The target is a protein-disulfide reductase from Rotaria sordida.

Target sequence: MVMKWSDLLGESLIEVNARRDSNIYRYAPISELDNKVVAIYFAAHWCVPSQNLTPELSTCYTEVQSELQDRFEIVFVSLDEDEKSFNEYFQTMPWKAIPFSDRDRQKNLYEKFKLEGIPTLVVLSADGVLLNPDGCDDIDNKGSDAIRSWSK

Starting binder sequence: MKRVYKRIRKMYRPPGPTKESFELILKDFEEAMAELKAAGDEEDYEIMKEFFEKNKEVYKKLR

Predicted starting complex, target first:
């Protein structure tokens, strides 16, 4: 692997804890992205188009999980400016995220991929090669088949 | 039909949400709505108007 996911996304990610206890997030080691295609999902609670896309993307993601969980992952990068908004929004998502506390990383990633607005899905191969600079069109047009296509 | 959504997404850029950023977003939507109405693109106009109204709700909550 030429590019390490940890250099791009950090050493640890979070996901909503399925267990109903006091910890709302599970910390996932970055190695859980090994050998996976990763879609980096830039979005924000304040952004109306993000609010509209997230449920559709969640449906598509959930539909392919039994088939693709070992080959595909989504990582949410929040453009929210406060932790309360981040927590409210991310708790609606079934995938992983960069922790809100890592503010520099979200800014660096937004600039690195030269994003022109949100929401955006940046799709990278397991080796970190850019497959699609904005997968939102693919989701709109193909739904779950977009994810299957990226993950070949 | 999906082109109007791509145009809408490009209006949402950091920093946000601020009163200033949403004033710019609302202005962008007003300009787009005027263009679509003048062009007779009624379906795209109604989609743009729906987002404009939702943006006004966000703006009302900002200080």
């Amino acid at each position: 692997m030429v590019m390490k996911w940890s250099d791009l996304l950090g050493e640890s990610l979070i996901e909503v804890n399925a267990r109903r206890d006091s910890n709302i997030y599970r910390y996932a080691p970055i190695s859980e992205l090994d050998n996976k295609v990763v879609a980096i999902y830039f979005a924000a609670h304040w952004c109306v188009p993000s609010q509209n896309l997230t449920p559709e993307l969640s449906t598509c993601y959930t539909e392919v999980q039994s088939e693709l969980q070992d080959r595909f992952e989504i990582v949410f990068v929040s453009l929210d400016e406060d932790e309360k908004s981040f927590n409210e929004y991310f708790q609606t998502m079934p995938w992983k995220a960069i922790p809100f506390s890592d503010r520099d990383r979200q800014k660096n990633l937004y600039e690195k991929f030269k994003l022109e607005g949100i929401p955006t899905l940046v799709v990278l191969s397991a080796d970190g090669v850019l497959l699609n600079p904005d997968g939102c069109d693919d989701i709109d047009n193909k739904g779950s088949d977009a994810i299957r296509s990226w993950s070949k | 039909m999906k082109r109007v959504y791509k145009r809408i997404r490009k209006m949402y850029r950091p920093p946000g949400p601020t009163k200033e950023s949403f004033e710019l977003i609302l202005k962008d939507f007003e300009e787009a709505m005027a263009e679509l109405k003048a062009a007779g693109d009624e379906e795209d106009y109604e989609i743009m108007k729906e987002f404009f109204e939702k943006n006004k709700e966000v703006y009302k909550k900002l200080r």

Every structure and outcome described here is a computational prediction, and none is a laboratory measurement.

## Round 1

With Tyr12Ala/Pro17Ala, in the binder's loop after helix 1, predicted affinity falls sharply. Tyr12 originally rests against target Trp46, Cys47 and Pro49 and forms a main-chain hydrogen bond with target Ile118, while Pro17 also lies against Trp46. The variant cannot be placed reliably. Removing both rings probably strips away needed nonpolar surface, although their contributions cannot be separated here.

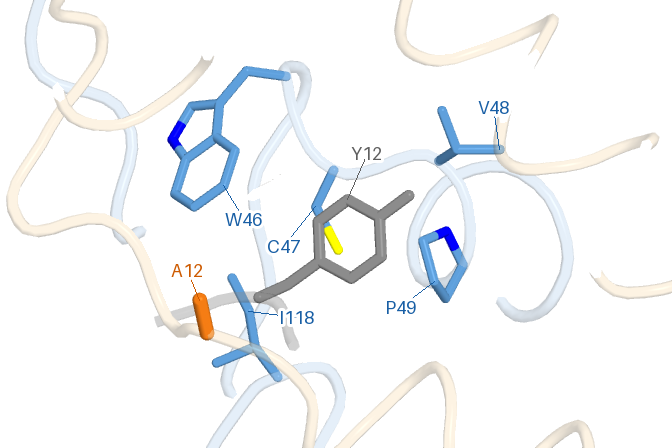
Tyr12Ala, overlaid on the earlier pose, near target Trp46, Cys47, Pro49 and Ile118, with the old side chain gray, the new one orange and target residues blue. Only one of the repeated predictions is pictured each time, with dashes for its possible hydrogen bonds; some don't hold up in repeat predictions, and the text doesn't count them.

## Round 2

Pro14Tyr, in the same loop, is predicted to impair binding. Proline sits against target Leu79 and Tyr110, whereas tyrosine only grazes target Trp46. Binder Gly16 also loses its backbone hydrogen bond to Trp46. Binder Arg9 gains a salt bridge to target Asp137, but this apparently does not offset the looser fit of the loop.

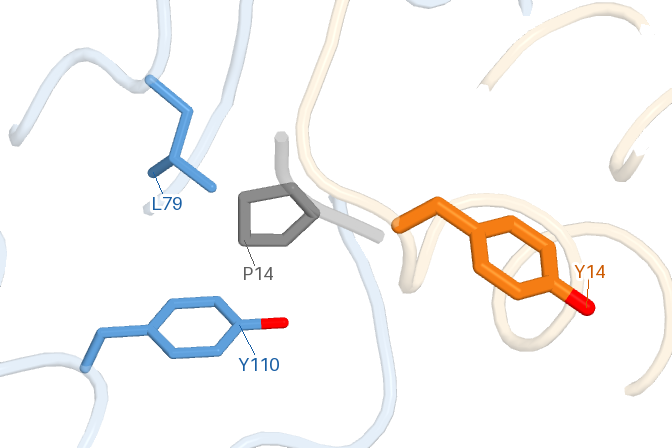
Pro14Tyr with target Leu79 and Tyr110.

## Round 3

The loop substitution Gly16Arg comes out behind in the prediction. Glycine's backbone hydrogen bond to target Trp46 gives way to an arginine that contacts Trp46 and Glu81 and makes a backbone hydrogen bond to Glu81. Binder Arg9 again gains a salt bridge to target Asp137. These added contacts do not explain the decline.

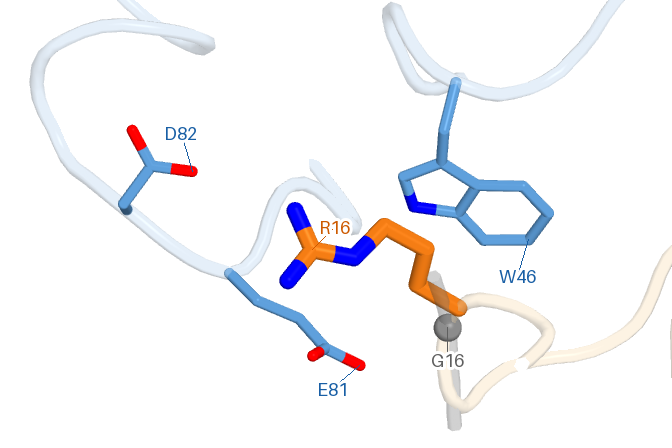
Gly16Arg with target Trp46, Glu81 and Asp82.

## Round 4

Lys2His/Arg9Met/Pro14Ala is computed to be highly unfavorable, and no dependable pose emerges. Before the change, Lys2 near the binder's N-terminus contacts target Asp140, Arg9 in helix 1 lies against target Pro119 and pairs with Asp140, and loop residue Pro14 meets target Leu79 and Tyr110. Losing positive charge beside an acidic surface is a plausible cause, but no substitution is isolated.

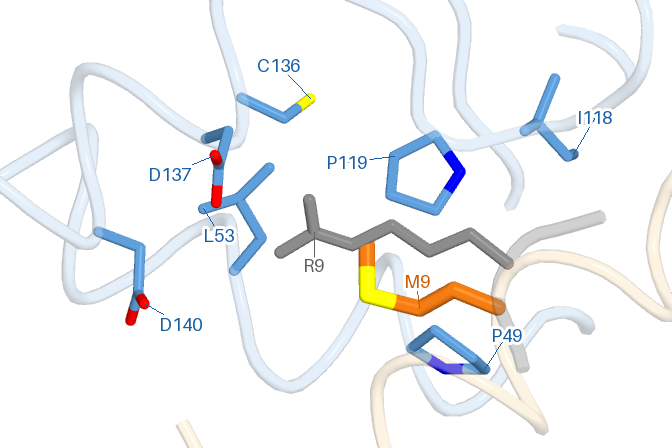
Arg9Met with target residues including Pro119, Asp137 and Asp140.

## Round 5

Lys6Arg/Phe52Tyr is predicted to improve binding, and both substitutions are carried forward. In helix 1, Arg6 keeps the salt bridge that lysine makes with target Asp137, and binder Arg9 now pairs with that aspartate too. Binder position 52, in helix 3, has no persistent contact with the target in either form. Arginine's broad guanidinium group suits a carboxylate, but the gain belongs to the pair.

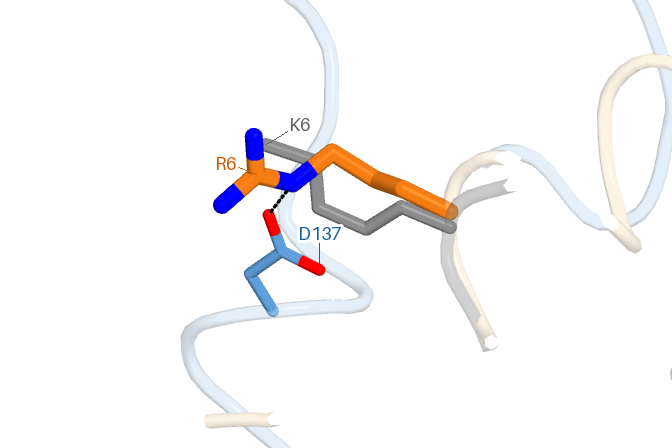
Lys6Arg with target Asp137.

## Round 6

Arg6Lys/Tyr12Arg is far inferior to the best design so far by the score. The pose shifts, and Arg12 keeps none of tyrosine's contacts with target Trp46, Cys47, Pro49 and Ile118. Lys6 moves from target Asp137 to Asp140 and Asn141, while binder Arg9 leaves target Ile118, Pro119 and Asp137 for Asn52, Leu53 and Glu56. Since the starting design accommodates Lys6, the likelier cause is a charged chain replacing the aromatic ring on a largely nonpolar patch.

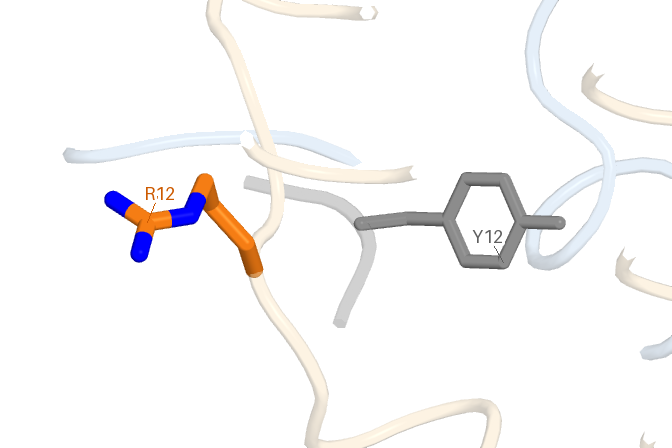
Tyr12Arg, with the old binder overlaid on the new pose and no target residue near enough to draw.

## Round 7

Predicted affinity falls steeply with the loop substitutions Gly16Gln/Pro17Ile. Gln16 lacks glycine's hydrogen bond to target Trp46 and only brushes Glu81. Ile17 retains proline's contact with Trp46 and adds contact and a backbone hydrogen bond with Glu81. However, binder Phe22 loses Trp46, and binder Arg9 loses the main-chain hydrogen bond to target Ile118 that it makes in the best design so far. The altered loop may seat the neighboring helices less well.

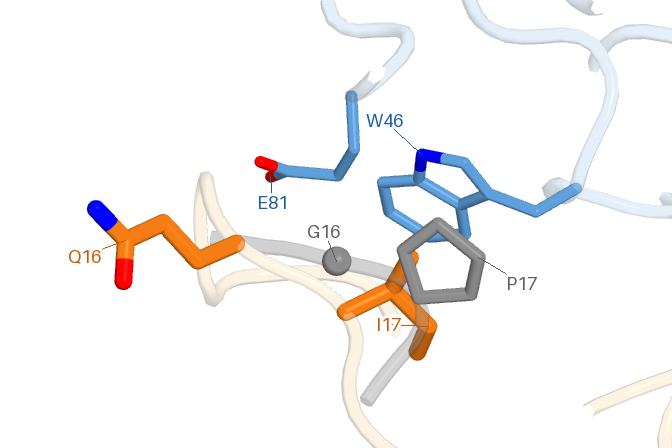
Gly16Gln/Pro17Ile with target Trp46 and Glu81.

## Round 8

Arg9Asn/Tyr12Glu/Phe22Leu comes out far behind in the prediction, with no reliable binding geometry. The substitutions remove the binder's Arg9 salt bridges to target Asp137 and Asp140, its Tyr12 ring over target Trp46, Cys47 and Pro49, and the helix 2 ring of Phe22 beside Trp46. Glutamate is a poor chemical match for that nonpolar patch, but any of these changes could contribute.

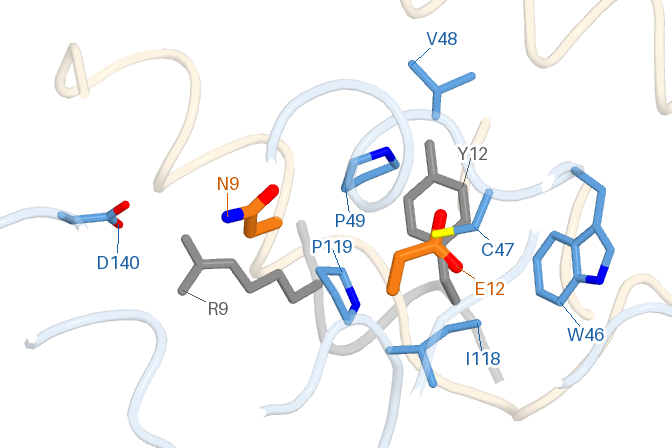
Arg9Asn/Tyr12Glu with target residues including Trp46, Pro49, Ile118 and Asp140.

## Round 9

Ile8Asp/Phe22Leu is predicted to impair binding severely. In the best design so far, Ile8 in helix 1 leans on target Pro49 and Phe22 on target Trp46; the variant's placement is uncertain. Aspartate would put a charge against a nonpolar ring, and leucine offers tryptophan no aromatic face. Neither is tested alone.

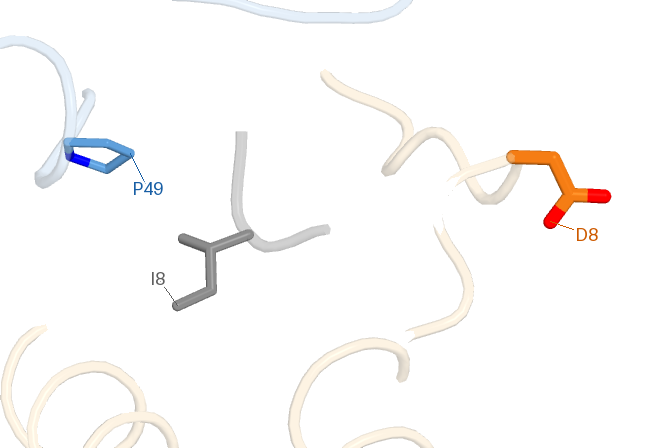
Ile8Asp, overlaid on the earlier pose, with target Pro49.

## Round 10

The loop substitution Arg13Tyr is computed to be strongly unfavorable. Arginine lies against target Glu116, whereas tyrosine makes only glancing contact with target Trp46, Tyr110, Glu116 and Gly117. Binder Pro17 gains contact with target Glu81. A flexible, positive side chain probably suits the acidic Glu116 better than a rigid, neutral ring does.

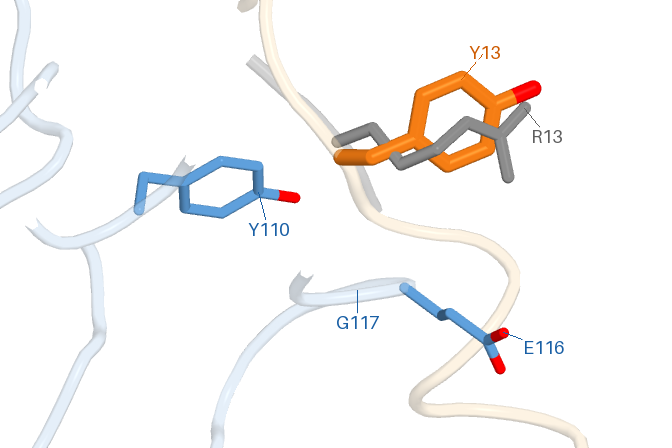
Arg13Tyr with target Tyr110, Glu116 and Gly117.

## Round 11

With Arg9Ala/Pro14Val, predicted affinity falls by a wide margin, and the model finds no trustworthy pose. Alanine cannot reproduce the Arg9 salt bridges to target Asp137 and Asp140 and offers little surface to target Pro119. Valine lacks the ring that Pro14 sets against target Leu79 and Tyr110. As in round 4, the two positions change together, so their effects remain entangled.

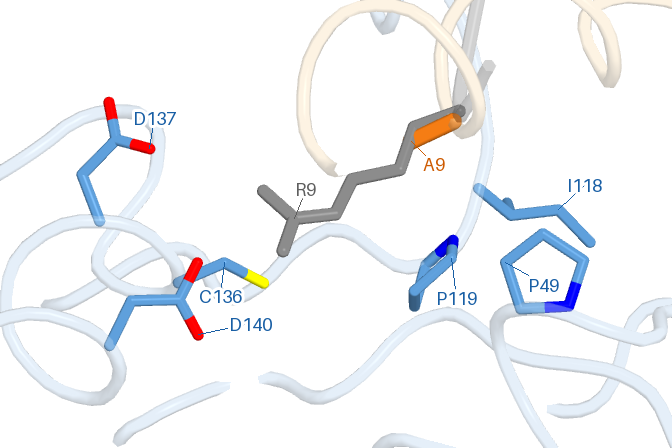
Arg9Ala with target residues including Pro119, Asp137 and Asp140.

## Round 12

Arg6Phe/Arg13Lys is inferior by the score. Phe6 gives up the salt bridge to target Asp137 and merely skims Asp134 and Asp137. Lys13 preserves contact with target Glu116 and adds a hydrogen bond to its backbone, while binder Lys10 also comes against Glu116. The lost charge at position 6 seems the likelier cost, though it is not isolated.

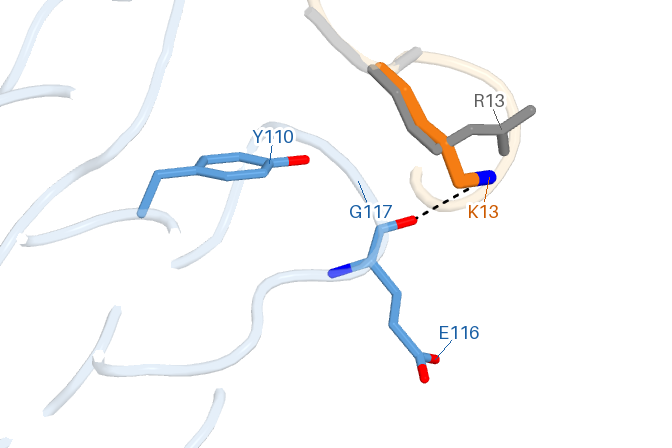
Arg13Lys with target Tyr110, Glu116 and Gly117.

## Round 13

Asn55Ser, in helix 3, comes out ahead in the prediction and is retained. Both asparagine and serine make only marginal contact with target Val48, but binder Tyr12 now rests against that valine as well. The smaller side chain may let the surrounding nonpolar surfaces settle closer together.

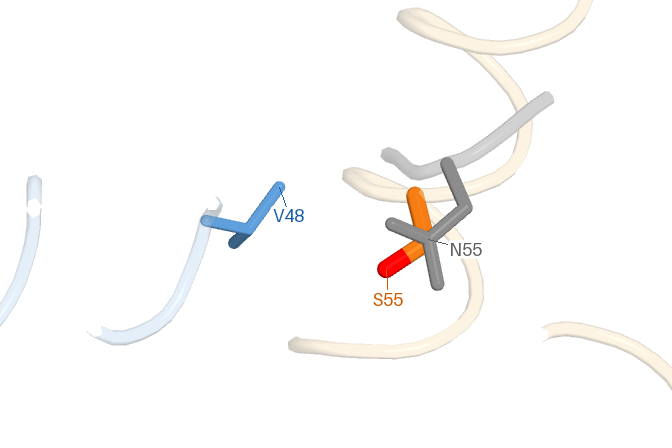
Asn55Ser with target Val48.

## Round 14

Pro14Arg is computed to be unfavorable relative to the best design so far. Arginine keeps proline's contacts with target Leu79 and Tyr110, adding a hydrogen bond to Gln106 and a backbone hydrogen bond to Tyr110. Binder Arg6 and Pro17 gain contact with target Asp137 and Glu81, respectively. Against this, binder Arg9 and Gly16 lose their backbone hydrogen bonds to target Ile118 and Trp46, suggesting that the new contacts come at the expense of the surrounding fit.

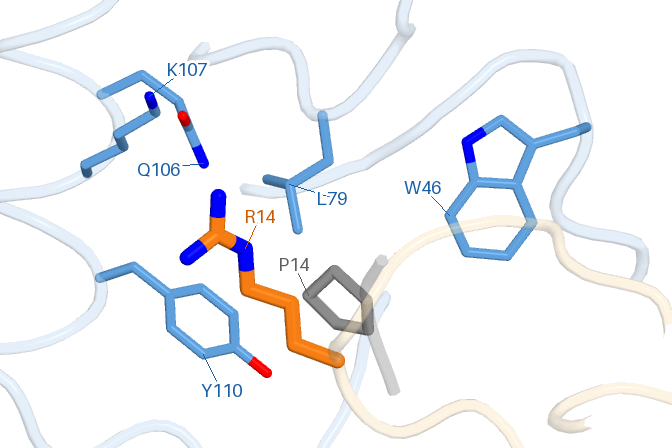
Pro14Arg with target residues including Leu79, Gln106 and Tyr110.

## Round 15

Arg9Ile is predicted to impair binding greatly. Isoleucine contacts target Gly117, Ile118 and Pro119, but lacks arginine's salt bridges to Asp137 and Asp140, its contact with Cys136 and its main-chain bond to Ile118. The binder's Arg6, Ile8 and Tyr12 also lose target Asp137, Pro49 and Val48, respectively. This isolated change suggests that nonpolar contact cannot replace arginine's reach and charge, consistent with rounds 4, 8 and 11.

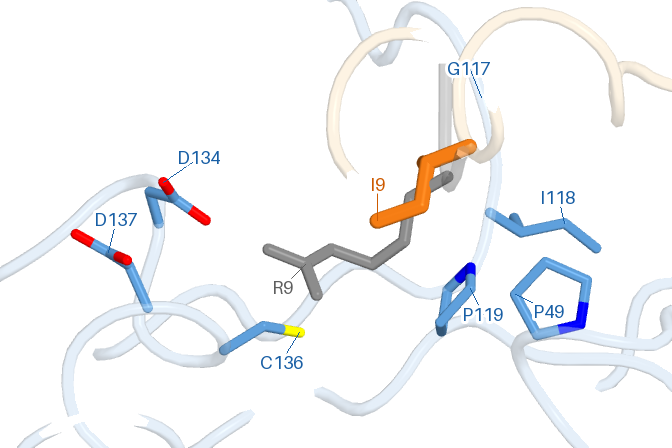
Arg9Ile with target residues including Gly117, Ile118, Pro119 and Asp137.

## Round 16

Pro17Ile, now on its own, is much inferior by the score. Isoleucine contacts target Glu81 instead of Trp46, and binder Gly16 loses its hydrogen bond to Trp46. Binder Ile8 and Tyr12 lose target Pro49 and Val48, respectively, although Arg9 gains a salt bridge to target Asp134. Together with round 7, this suggests that proline's constrained backbone helps position the loop.

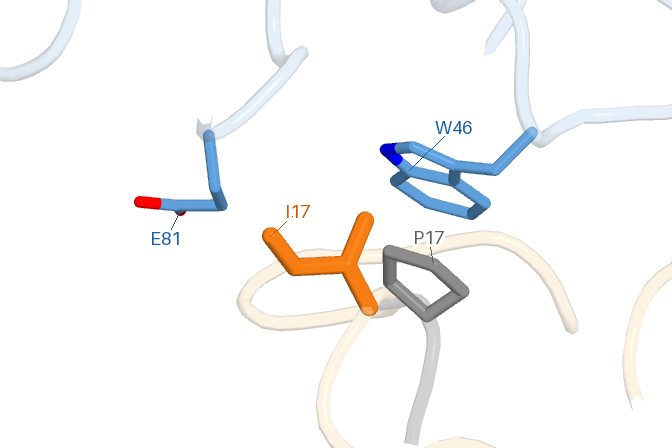
Pro17Ile with target Trp46 and Glu81.

## Round 17

Predicted affinity falls substantially with Val58Leu in helix 3. Either residue only grazes target Trp46 and Val48, but binder Tyr12 loses its contact with Val48. The larger leucine may crowd this edge of the interface, although the contacts do not account for so large an effect.

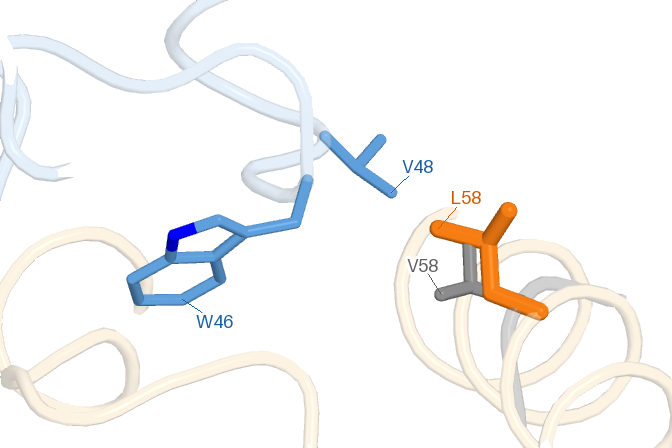
Val58Leu with target Trp46 and Val48.

## Round 18

Pro14Tyr/Gly16Arg/Ser21Asn is superior to the best design so far by the score, and all three substitutions are kept. Tyr14 trades proline's fit against target Leu79 and Tyr110 for light contact with Trp46 and Tyr110. Arg16 exchanges glycine's hydrogen bond to target Trp46 for a salt bridge to Glu81. Position 21, in helix 2, makes no lasting target contact before or after.

Binder Pro15, Pro17 and Arg6 gain contact with target Tyr110, Glu81 and Asp137, respectively, while Arg9 loses its main-chain bond to target Ile118. Pro14Tyr and Gly16Arg each fare worse alone in the starting design. Their combination may permit a different loop arrangement, but Ser21Asn and the substitutions retained earlier could also be responsible.

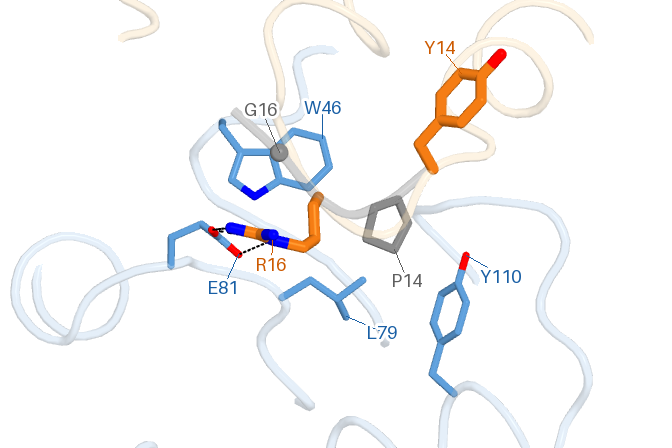
Pro14Tyr/Gly16Arg with target Trp46, Leu79, Glu81 and Tyr110.

## Final design and interface preferences

The best design overall comes from round 18 and carries Lys6Arg/Pro14Tyr/Gly16Arg/Ser21Asn/Phe52Tyr/Asn55Ser. It comes out far ahead of the starting design in the prediction, and its interface is modelled with confidence.

Final binder sequence: MKRVYRRIRKMYRYPRPTKENFELILKDFEEAMAELKAAGDEEDYEIMKEFYEKSKEVYKKLR

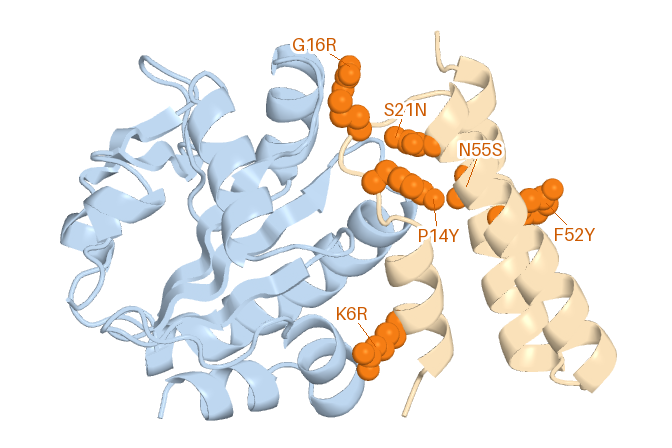
The final complex, with the target pale blue, the binder pale orange and side chains that differ from the start shown as orange spheres.

The predictions favor aromatic and nonpolar cover for the target's Trp46 to Pro49 segment. Binder Tyr12 spans this segment and makes a main-chain hydrogen bond to target Ile118. Around it, binder Pro17 and Phe22 meet Trp46, Ile8 and Phe51 meet Pro49, and Phe51 and Lys54 meet Val48. The case for proline at position 17 rests on a single substitution, whereas the evidence for Ile8, Tyr12 and Phe22 comes from combined changes, and Phe51 and Lys54 are untested.

The predictions also favor positive side chains facing the target's acidic residues. The clearest case is binder Arg9, which lies along target Pro119 and Cys136 and pairs with Asp137 and Asp140. Binder Arg6 reinforces the pairing with Asp137, and position 13 prefers arginine to tyrosine near target Glu116. Binder Arg16 pairs with target Glu81, but is favored only in the final combination, where binder Pro15 covers target Tyr110.

The changes to avoid, by these predictions, are removing the charge at binder position 9, replacing Pro17 with isoleucine and, less certainly, putting charged residues at positions 8 or 12. Beside target Val48, the smaller options are favored: serine over asparagine at binder position 55, and valine over leucine at 58. Loop positions 14 and 16 are best evaluated together and in their sequence context, since added local contacts do not by themselves raise predicted affinity.